The target is a DUF4258 domain-containing protein from Cyanophyceae.

Target sequence: MEFEFSHHALEESKKRGIPLELVEAVLANPQQVFKQNEAITVYQSQVTFDNGKKYLIRIFMNTMVDPKKIVTLYRTSQIKRYWRVE

Starting nanobody binder, numbered sequentially along the chain: DVQLVESGGGLVQPGGSLRLSCAASGFTFSDYEMGWFRQAPGKEREFIGAIDFFFGETWYAYSEKGRFTISRDNSKNTLYLQMNSLRPEDTAVYYCAAGDPEGDFDKDVDYWGQGTLVTVSS

Here is the predicted structure of the unmutated complex.
């Protein structure tokens, strides 16, 4: 998948302690993918970090541009709130 | 110097409506989940609902019953609570709250407002 990071997404990745290699790993094999709206697709996976705590990594991709652009991302412990039950 | 200042509380008759506002300063409002809690006399503080930072998706406590609506305006750094069909049991001090989206908002509030009193009485 061809994509680039927005400046904001790079800042958020660094601030939140989410390595860029982890972001790329989630995008390569996401546990869940769904459209939030016409422009934004969400890629998300549950990941256990070094502190033993499980987070949901949520990546927001603008797929209406070329290359696609990661608009923002974060991790959250609120997994049940955002996890889609199929 | 983080401040959350609630306003719009007051006396209202049963069945009435009230809109609360929370003006925020001292932090990047658009990066925070925002929410409302309330505390009736002699009771524990109760979660009402919250709104996320990115898409403005809302979630409400089980007991909310569809009478309350949360919204936010990031351009004004303001959180809102629209309360309709008010009942005497809604009488409480209402608190604005802000939390980092990494945490569980209803357990990990970072900042609290001072509260605004809502009294529902005939």
């Amino acid at each position: 998948m061809e994509f680039e990071f927005s400046h904001h997404a790079l800042e958020e990745s660094k601030k939140r302690g989410i390595p860029l290699e982890l972001v790329e790993a989630v995008l390569a094999n996401p546990q869940q993918v769904f459209k939030q709206n016409e422009a934004i697709t969400v890629y998300q996976s549950q990941v256990t970090f070094d502190n033993g705590k499980k987070y949901l990594i949520r990546i927001f991709m603008n797929t209406m541009v070329d290359p696609k652009k990661i608009v923002t991302l974060y991790r959250t412990s609120q997994i049940k709130r955002y996890w889609r039950v199929e | 110097d983080v401040q959350l200042v609630e306003s719009g509380g007051g006396l209202v008759q049963p069945g009435g409506s009230l809109r609360l506002s929370c003006a925020a300063s001292g932090f990047t409002f658009s990066d925070y989940e925002m929410g409302w809690f309330r505390q009736a006399p002699g009771k524990e503080r109760e979660f009402i609902g919250a709104i996320d930072f990115f898409f403005g998706e809302t979630w409400y406590a089980y007991s909310e019953k569809g009478r309350f609506t949360i919204s936010r305006d990031n351009s004004k750094n303001t959180l809102y609570l629209q309360m309709n069909s008010l009942r005497p049991e809604d009488t409480a001090v209402y608190y604005c709250a802000a939390g980092d989206p990494e945490g569980d908002f209803d357990k990990d509030v970072d900042y609290w407002g001072q509260g605004t009193l809502v009294t529902v009485s005939s």

All structures and binding effects described here are predicted by computation, not measured.

## Variant 1: Phe53 to tryptophan

Q: Is binding to the target enhanced by tryptophan in place of the binder's Phe53?

A: No, predicted binding is essentially unaltered. Either ring at this CDR2 position rests against target Tyr74, and the larger one finds no extra partner. The starting design remains the running best.

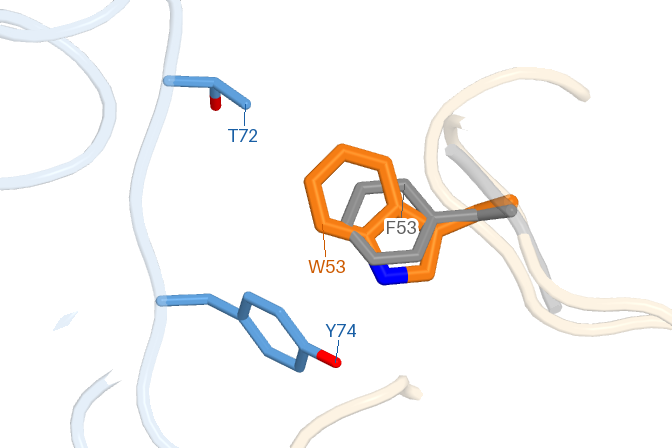
Tryptophan in place of Phe53, with the old side chain gray, the new one orange, and target Thr72 and Tyr74 blue. Here and below, any dashes link polar atoms that lie close in one sampled model; the text counts only contacts that most of the models share.

## Variant 2: Glu102 to aspartate

Q: Is aspartate in place of the binder's Glu102 likely to harm binding?

A: Yes, it is predicted to be harmful. This CDR3 glutamate forms salt bridges with target Arg16 and Arg75, and its backbone hydrogen-bonds to target Ser77. The variant cannot be placed reliably on the target. Aspartate keeps the charge but is one carbon shorter, so reach probably matters.

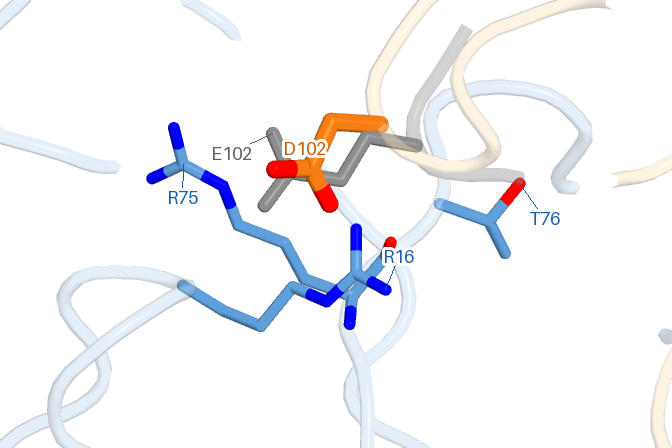
Aspartate in place of Glu102, with target Arg16, Arg75 and Thr76.

## Variant 3: Asp104 to threonine

Q: What's the verdict on threonine in place of the binder's Asp104?

A: Unfavorable, with weaker predicted binding. Asp104, in CDR3, makes a backbone hydrogen bond to target Ser77, while the threonine variant's position is uncertain. A side chain that branches close to the backbone may favor a different loop shape.

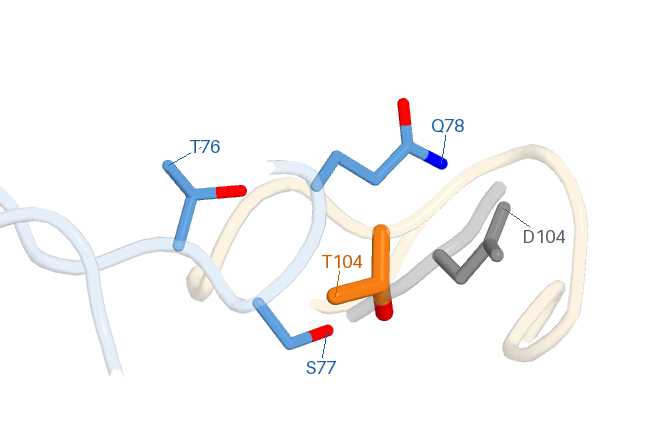
Threonine in place of Asp104, with target Thr76, Ser77 and Gln78.

## Variant 4: Asp106 to glutamate

Q: True or false: relative to the running best, glutamate in place of the binder's Asp106 would favor binding.

A: True, and the predicted gain is large. Both acids at this CDR3 position only graze target Arg81. Elsewhere, binder Phe55 gains contact with target Val42, but the contacts do not readily explain so large an effect. This variant becomes the running best.

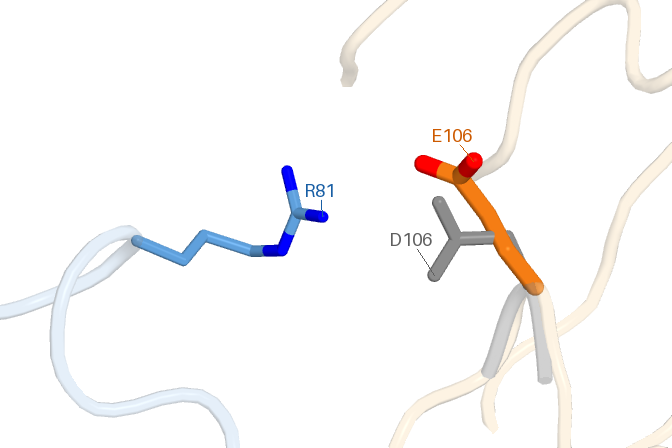
Glutamate in place of Asp106, with target Arg81.

## Variant 5: Glu57 to phenylalanine

Q: Before I order phenylalanine in place of the binder's Glu57, does it hurt binding?

A: Yes, predicted binding suffers badly. Glu57, in CDR2, hydrogen-bonds to target Gln36, whereas the nonpolar ring finds no lasting partner. Binder Glu102 gains packing against target Arg16, but CDR3 loses backbone hydrogen bonds to target Ser77 and Gln78. The site seems to suit a polar side chain.

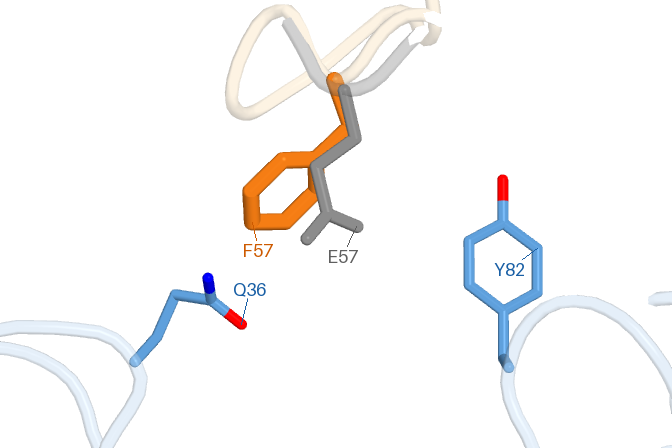
Phenylalanine in place of Glu57, with target Gln36 and Tyr82.

## Variant 6: Phe55 to glycine

Q: Does glycine in place of the binder's Phe55 strengthen binding?

A: No, modelled binding gets much weaker. This CDR2 ring lies across Gln36, Ile40, Val42 and Phe60 on the target's strands. Glycine has no side chain to cover that largely hydrophobic patch, which may be why no dependable complex emerges.

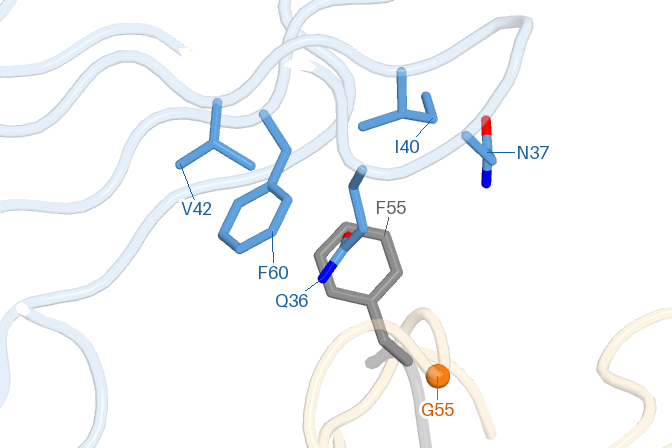
Glycine in place of Phe55, with target Gln36, Ile40, Val42 and Phe60.

## Variant 7: Pro101 to glutamate

Q: Is binding enhanced by glutamate in place of the binder's Pro101?

A: No, it is predicted to be greatly diminished. Pro101, in CDR3, sits against target Tyr74 and makes backbone hydrogen bonds to target Thr76 and Gln78. The variant's contacts are uncertain, but a flexible, charged side chain plausibly sacrifices both the ring's fit and its hold on the loop's shape.

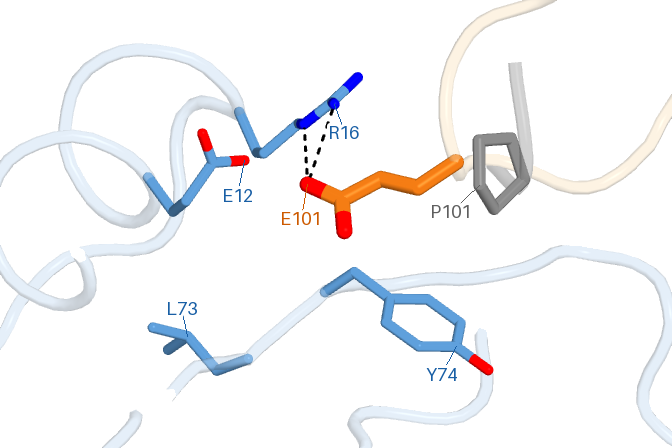
Glutamate in place of Pro101, with target Glu12, Arg16 and Tyr74.

## Variant 8: Gly103 to proline

Q: Is proline in place of the binder's Gly103 likely to harm binding?

A: Yes, it is expected to be very harmful. Gly103 links the CDR3 backbone to target Gln78 by a hydrogen bond, and the variant has no trustworthy bound arrangement. Proline restricts the backbone and removes its amide hydrogen, either of which could disrupt this stretch.

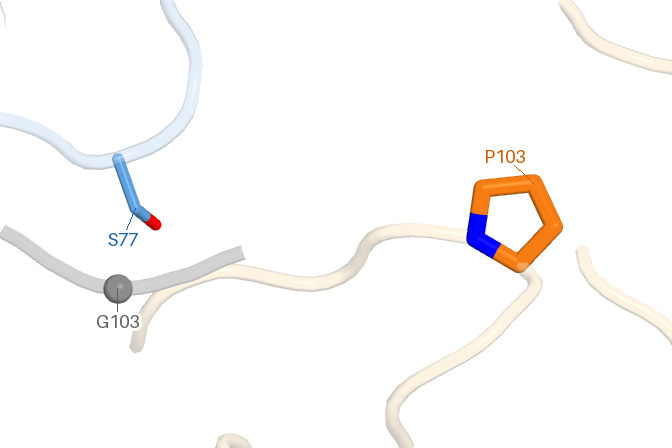
Proline in place of Gly103, overlaid on the earlier design's pose, with target Ser77.

## Variant 9: Glu102 to aspartate, alongside Glu106

Q: What's the verdict on aspartate in place of Glu102 now that the binder carries Glu106?

A: Unfavorable, with far weaker predicted binding. Aspartate keeps the salt bridge to target Arg75 and the backbone pairing with target Ser77. However, it gives up another hydrogen bond to Ser77, along with glutamate's packing against target Tyr55 and Arg75. Binder Phe55 also loses target Val42, and binder Pro101 its bond to target Gln78. Charge alone appears insufficient.

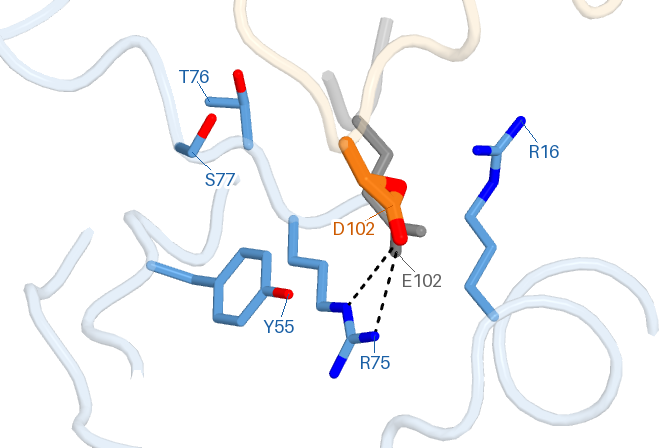
Aspartate in place of Glu102, with target Arg16, Tyr55, Arg75 and Ser77.

## Variant 10: Trp59 to valine

Q: True or false: valine in place of the binder's Trp59 would favor binding.

A: False; it is predicted to disfavor binding. Both side chains at this CDR2 position touch target Arg81, though valine offers less surface. Nearby hydrogen bonds shift: target Tyr82 switches from binder Glu33 to Asp52, and binder Glu57 trades target Gln36 for a backbone bond to Arg81. Binder Phe55 also loses target Val42.

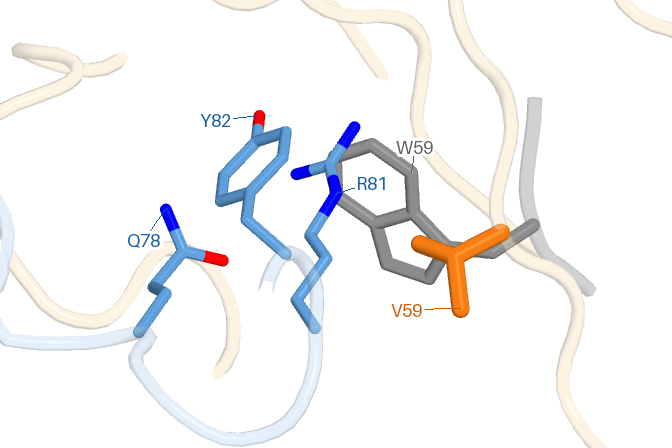
Valine in place of Trp59, with target Gln78, Arg81 and Tyr82.

## Variant 11: Pro101 to isoleucine

Q: Before I order isoleucine in place of the binder's Pro101, does it hurt binding?

A: Yes, computed binding suffers greatly. Proline's contacts with target Tyr74, Thr76 and Gln78 give way to a poorly defined complex. Since a hydrophobic replacement fares badly, as the charged one does, proline's ring and backbone constraint are probably what count.

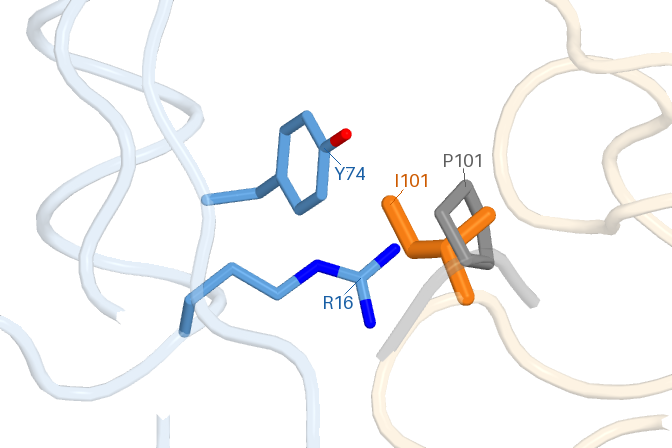
Isoleucine in place of Pro101, with target Arg16 and Tyr74.

## Variant 12: Asp52 to phenylalanine

Q: Does phenylalanine in place of the binder's Asp52 strengthen binding?

A: No, predicted binding gets weaker. Asp52, in CDR2, only brushes target Tyr82, while phenylalanine presses against target Phe60, Tyr74 and Tyr82. Binder Asp31 gains a salt bridge to target Lys15, and binder Asp104 touches target Gln78. Yet binder Glu33 and Pro101 lose their bonds to Gln78, and binder Phe55 loses target Val42. The new contacts apparently do not repay the disturbance.

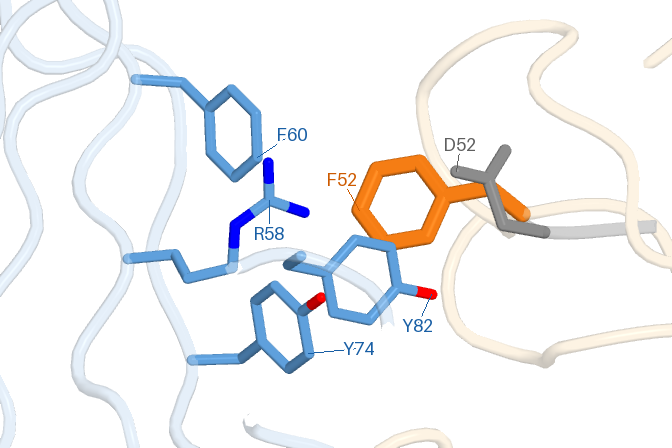
Phenylalanine in place of Asp52, with target Phe60, Tyr74 and Tyr82.

## Variant 13: Trp59 to tyrosine

Q: Is binding enhanced by tyrosine in place of the binder's Trp59?

A: No, modelled binding is diminished. Tyrosine still leans on target Arg81, which gains a backbone bond from binder Glu57. As with valine, target Tyr82 switches from binder Glu33 to Asp52, and binder Phe55 loses target Val42. Tryptophan's breadth seems to matter more than simply being aromatic.

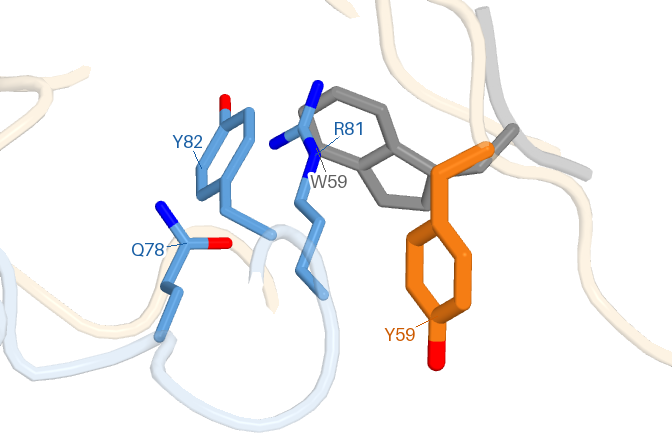
Tyrosine in place of Trp59, with target Gln78, Arg81 and Tyr82.

## Variant 14: Asp100 to leucine

Q: Is leucine in place of the binder's Asp100 likely to harm binding?

A: Yes, the predicted harm is large. Asp100, in CDR3, forms a salt bridge with Arg16 on a target helix, whereas uncharged leucine holds no consistent contact. Binder Phe55 loses target Val42, and binder Pro101 its bond to target Gln78. A salt bridge gained between binder Asp31 and target Lys15 does not appear to compensate.

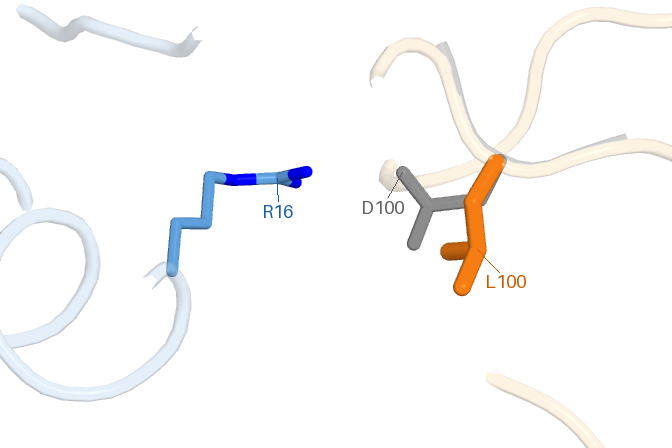
Leucine in place of Asp100, with target Arg16.

## Variant 15: Phe53 to histidine

Q: What's the verdict on histidine in place of the binder's Phe53?

A: Unfavorable, with much weaker computed binding. Histidine still meets target Tyr74, and binder Glu102 gains packing against target Arg16, but the binder's Phe55 and Pro101 lose hold of target Val42 and Gln78, respectively. Given that tryptophan is tolerated, histidine may be too small or too polar.

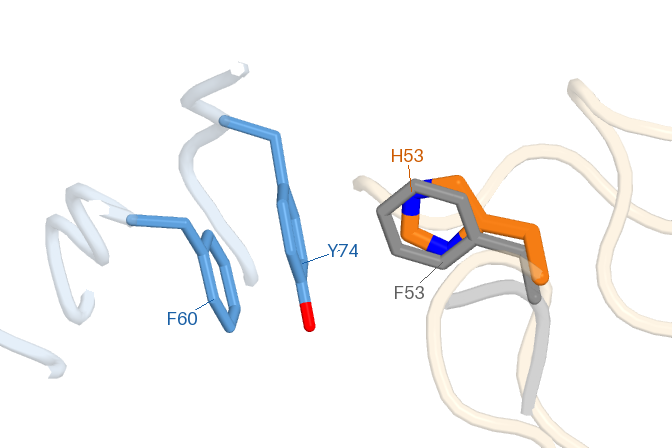
Histidine in place of Phe53, with target Phe60 and Tyr74.

## Variant 16: Asp52 to isoleucine

Q: True or false: isoleucine in place of the binder's Asp52 would favor binding.

A: False; it is predicted to strongly disfavor binding. Aspartate's faint contact with target Tyr82 does not explain this, and the variant's placement is too uncertain to interpret. With phenylalanine also unfavorable, a small polar residue may be needed to support CDR2's shape.

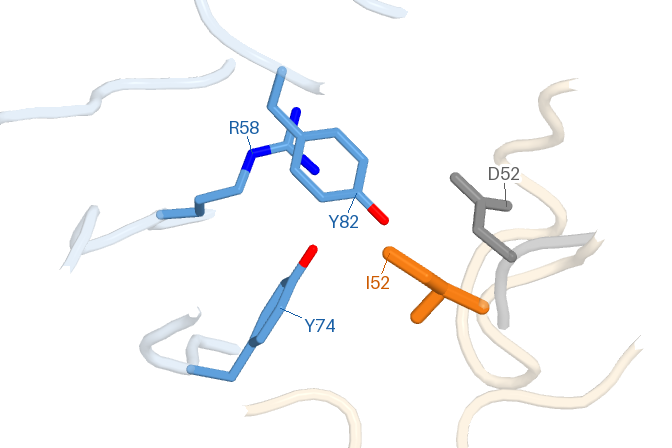
Isoleucine in place of Asp52, with target Arg58, Tyr74 and Tyr82.

## Variant 17: Asp100 to glutamine

Q: Before I order glutamine in place of the binder's Asp100, does it hurt binding?

A: Yes, predicted binding suffers severely. The salt bridge to target Arg16 disappears, glutamine finds no stable partner, and contacts elsewhere shift just as with leucine. Polar and nonpolar replacements both fare badly, which points to the negative charge as the important feature.

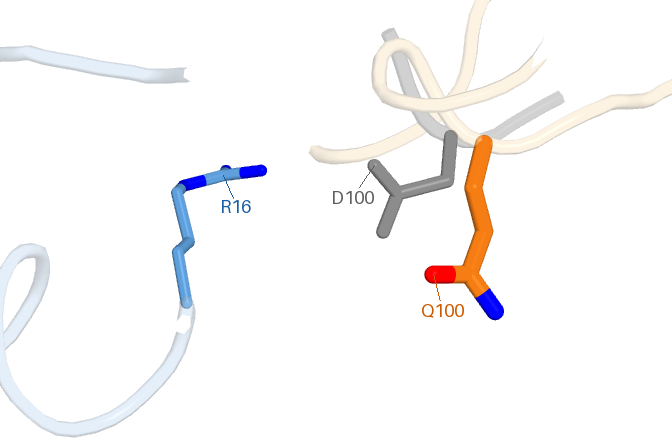
Glutamine in place of Asp100, with target Arg16.

## Variant 18: Glu33 to aspartate

Q: Does aspartate in place of the binder's Glu33 strengthen binding?

A: Yes, it strengthens predicted binding. Glu33, in CDR1, hydrogen-bonds to target Gln78 and Tyr82. Aspartate keeps Gln78, while binder Asp52 takes over Tyr82. The shorter acid may fit better, although the same handover occurs in the unfavorable Trp59 variants and so cannot be the whole explanation. This variant becomes the running best, retaining Glu106.

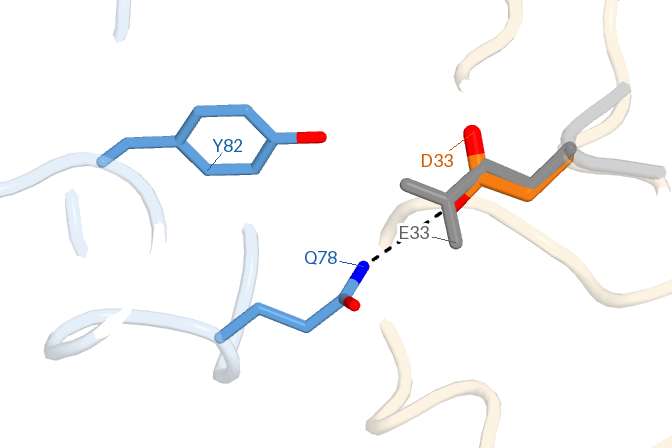
Aspartate in place of Glu33, with target Gln78 and Tyr82.

## Variant 19: Gly103 to tyrosine

Q: Is binding enhanced by tyrosine in place of the binder's Gly103?

A: Yes, predicted binding is enhanced. The backbone hydrogen bond to target Gln78 persists and the ring adds no clear contact, so the contacts leave the gain unexplained. Tyrosine might limit the loop's flexibility while keeping the amide hydrogen that proline lacks. The substitution joins the running best.

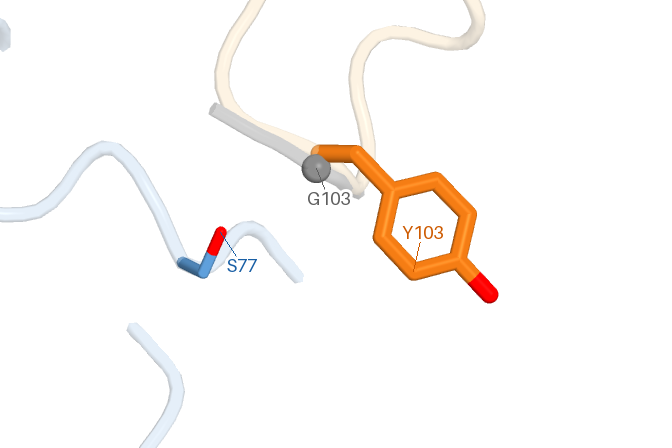
Tyrosine in place of Gly103, with target Ser77.

## What the target wants

The best design overall carries aspartate in place of Glu33, tyrosine in place of Gly103 and glutamate in place of Asp106. It is predicted to bind far better than the start, and its interface is modelled with confidence.

Final sequence: DVQLVESGGGLVQPGGSLRLSCAASGFTFSDYDMGWFRQAPGKEREFIGAIDFFFGETWYAYSEKGRFTISRDNSKNTLYLQMNSLRPEDTAVYYCAAGDPEYDFEKDVDYWGQGTLVTVSS

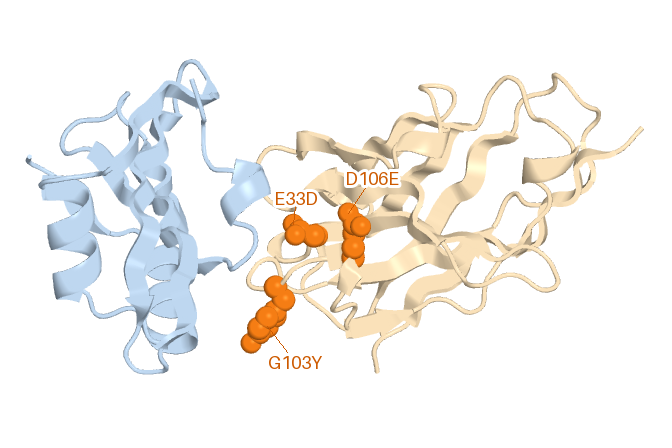
The whole final complex, with the target pale blue, the binder pale orange, and side chains that differ from the start as orange spheres.

The predictions favor large hydrophobic rings in CDR2 against the target's strands. Binder Phe53 meets target Tyr74, where tryptophan serves about equally, and binder Phe55 covers target Gln36, Ile40, Val42 and Phe60. Binder Phe54, which is never varied, lies against target Phe60, Val71 and Thr72. Against Arg81 on a target helix, the binder's broad Trp59 is preferred to valine or tyrosine.

In CDR3, they favor Asp100 facing target Arg16, and the full length of Glu102 reaching target Arg16, Tyr55 and Arg75. The backbone of binder residues 101 to 103 hydrogen-bonds along target Thr76 to Gln78, with proline preferred at 101 and tyrosine at 103. Binder Asp104 and Glu106 are also favored, for less evident reasons. In the other loops, binder Asp33, Asp52 and Glu57 supply hydrogen bonds to target Gln78, Tyr82 and Gln36, respectively.

The predictions argue against shrinking the binder's rings at 53, 55 and 59, neutralizing Asp100, shortening Glu102, replacing Pro101, putting proline at 103, or placing hydrophobic side chains at 52 and 57. They also favor choosing each acid's length by position: aspartate at 33, but glutamate at 102 and 106.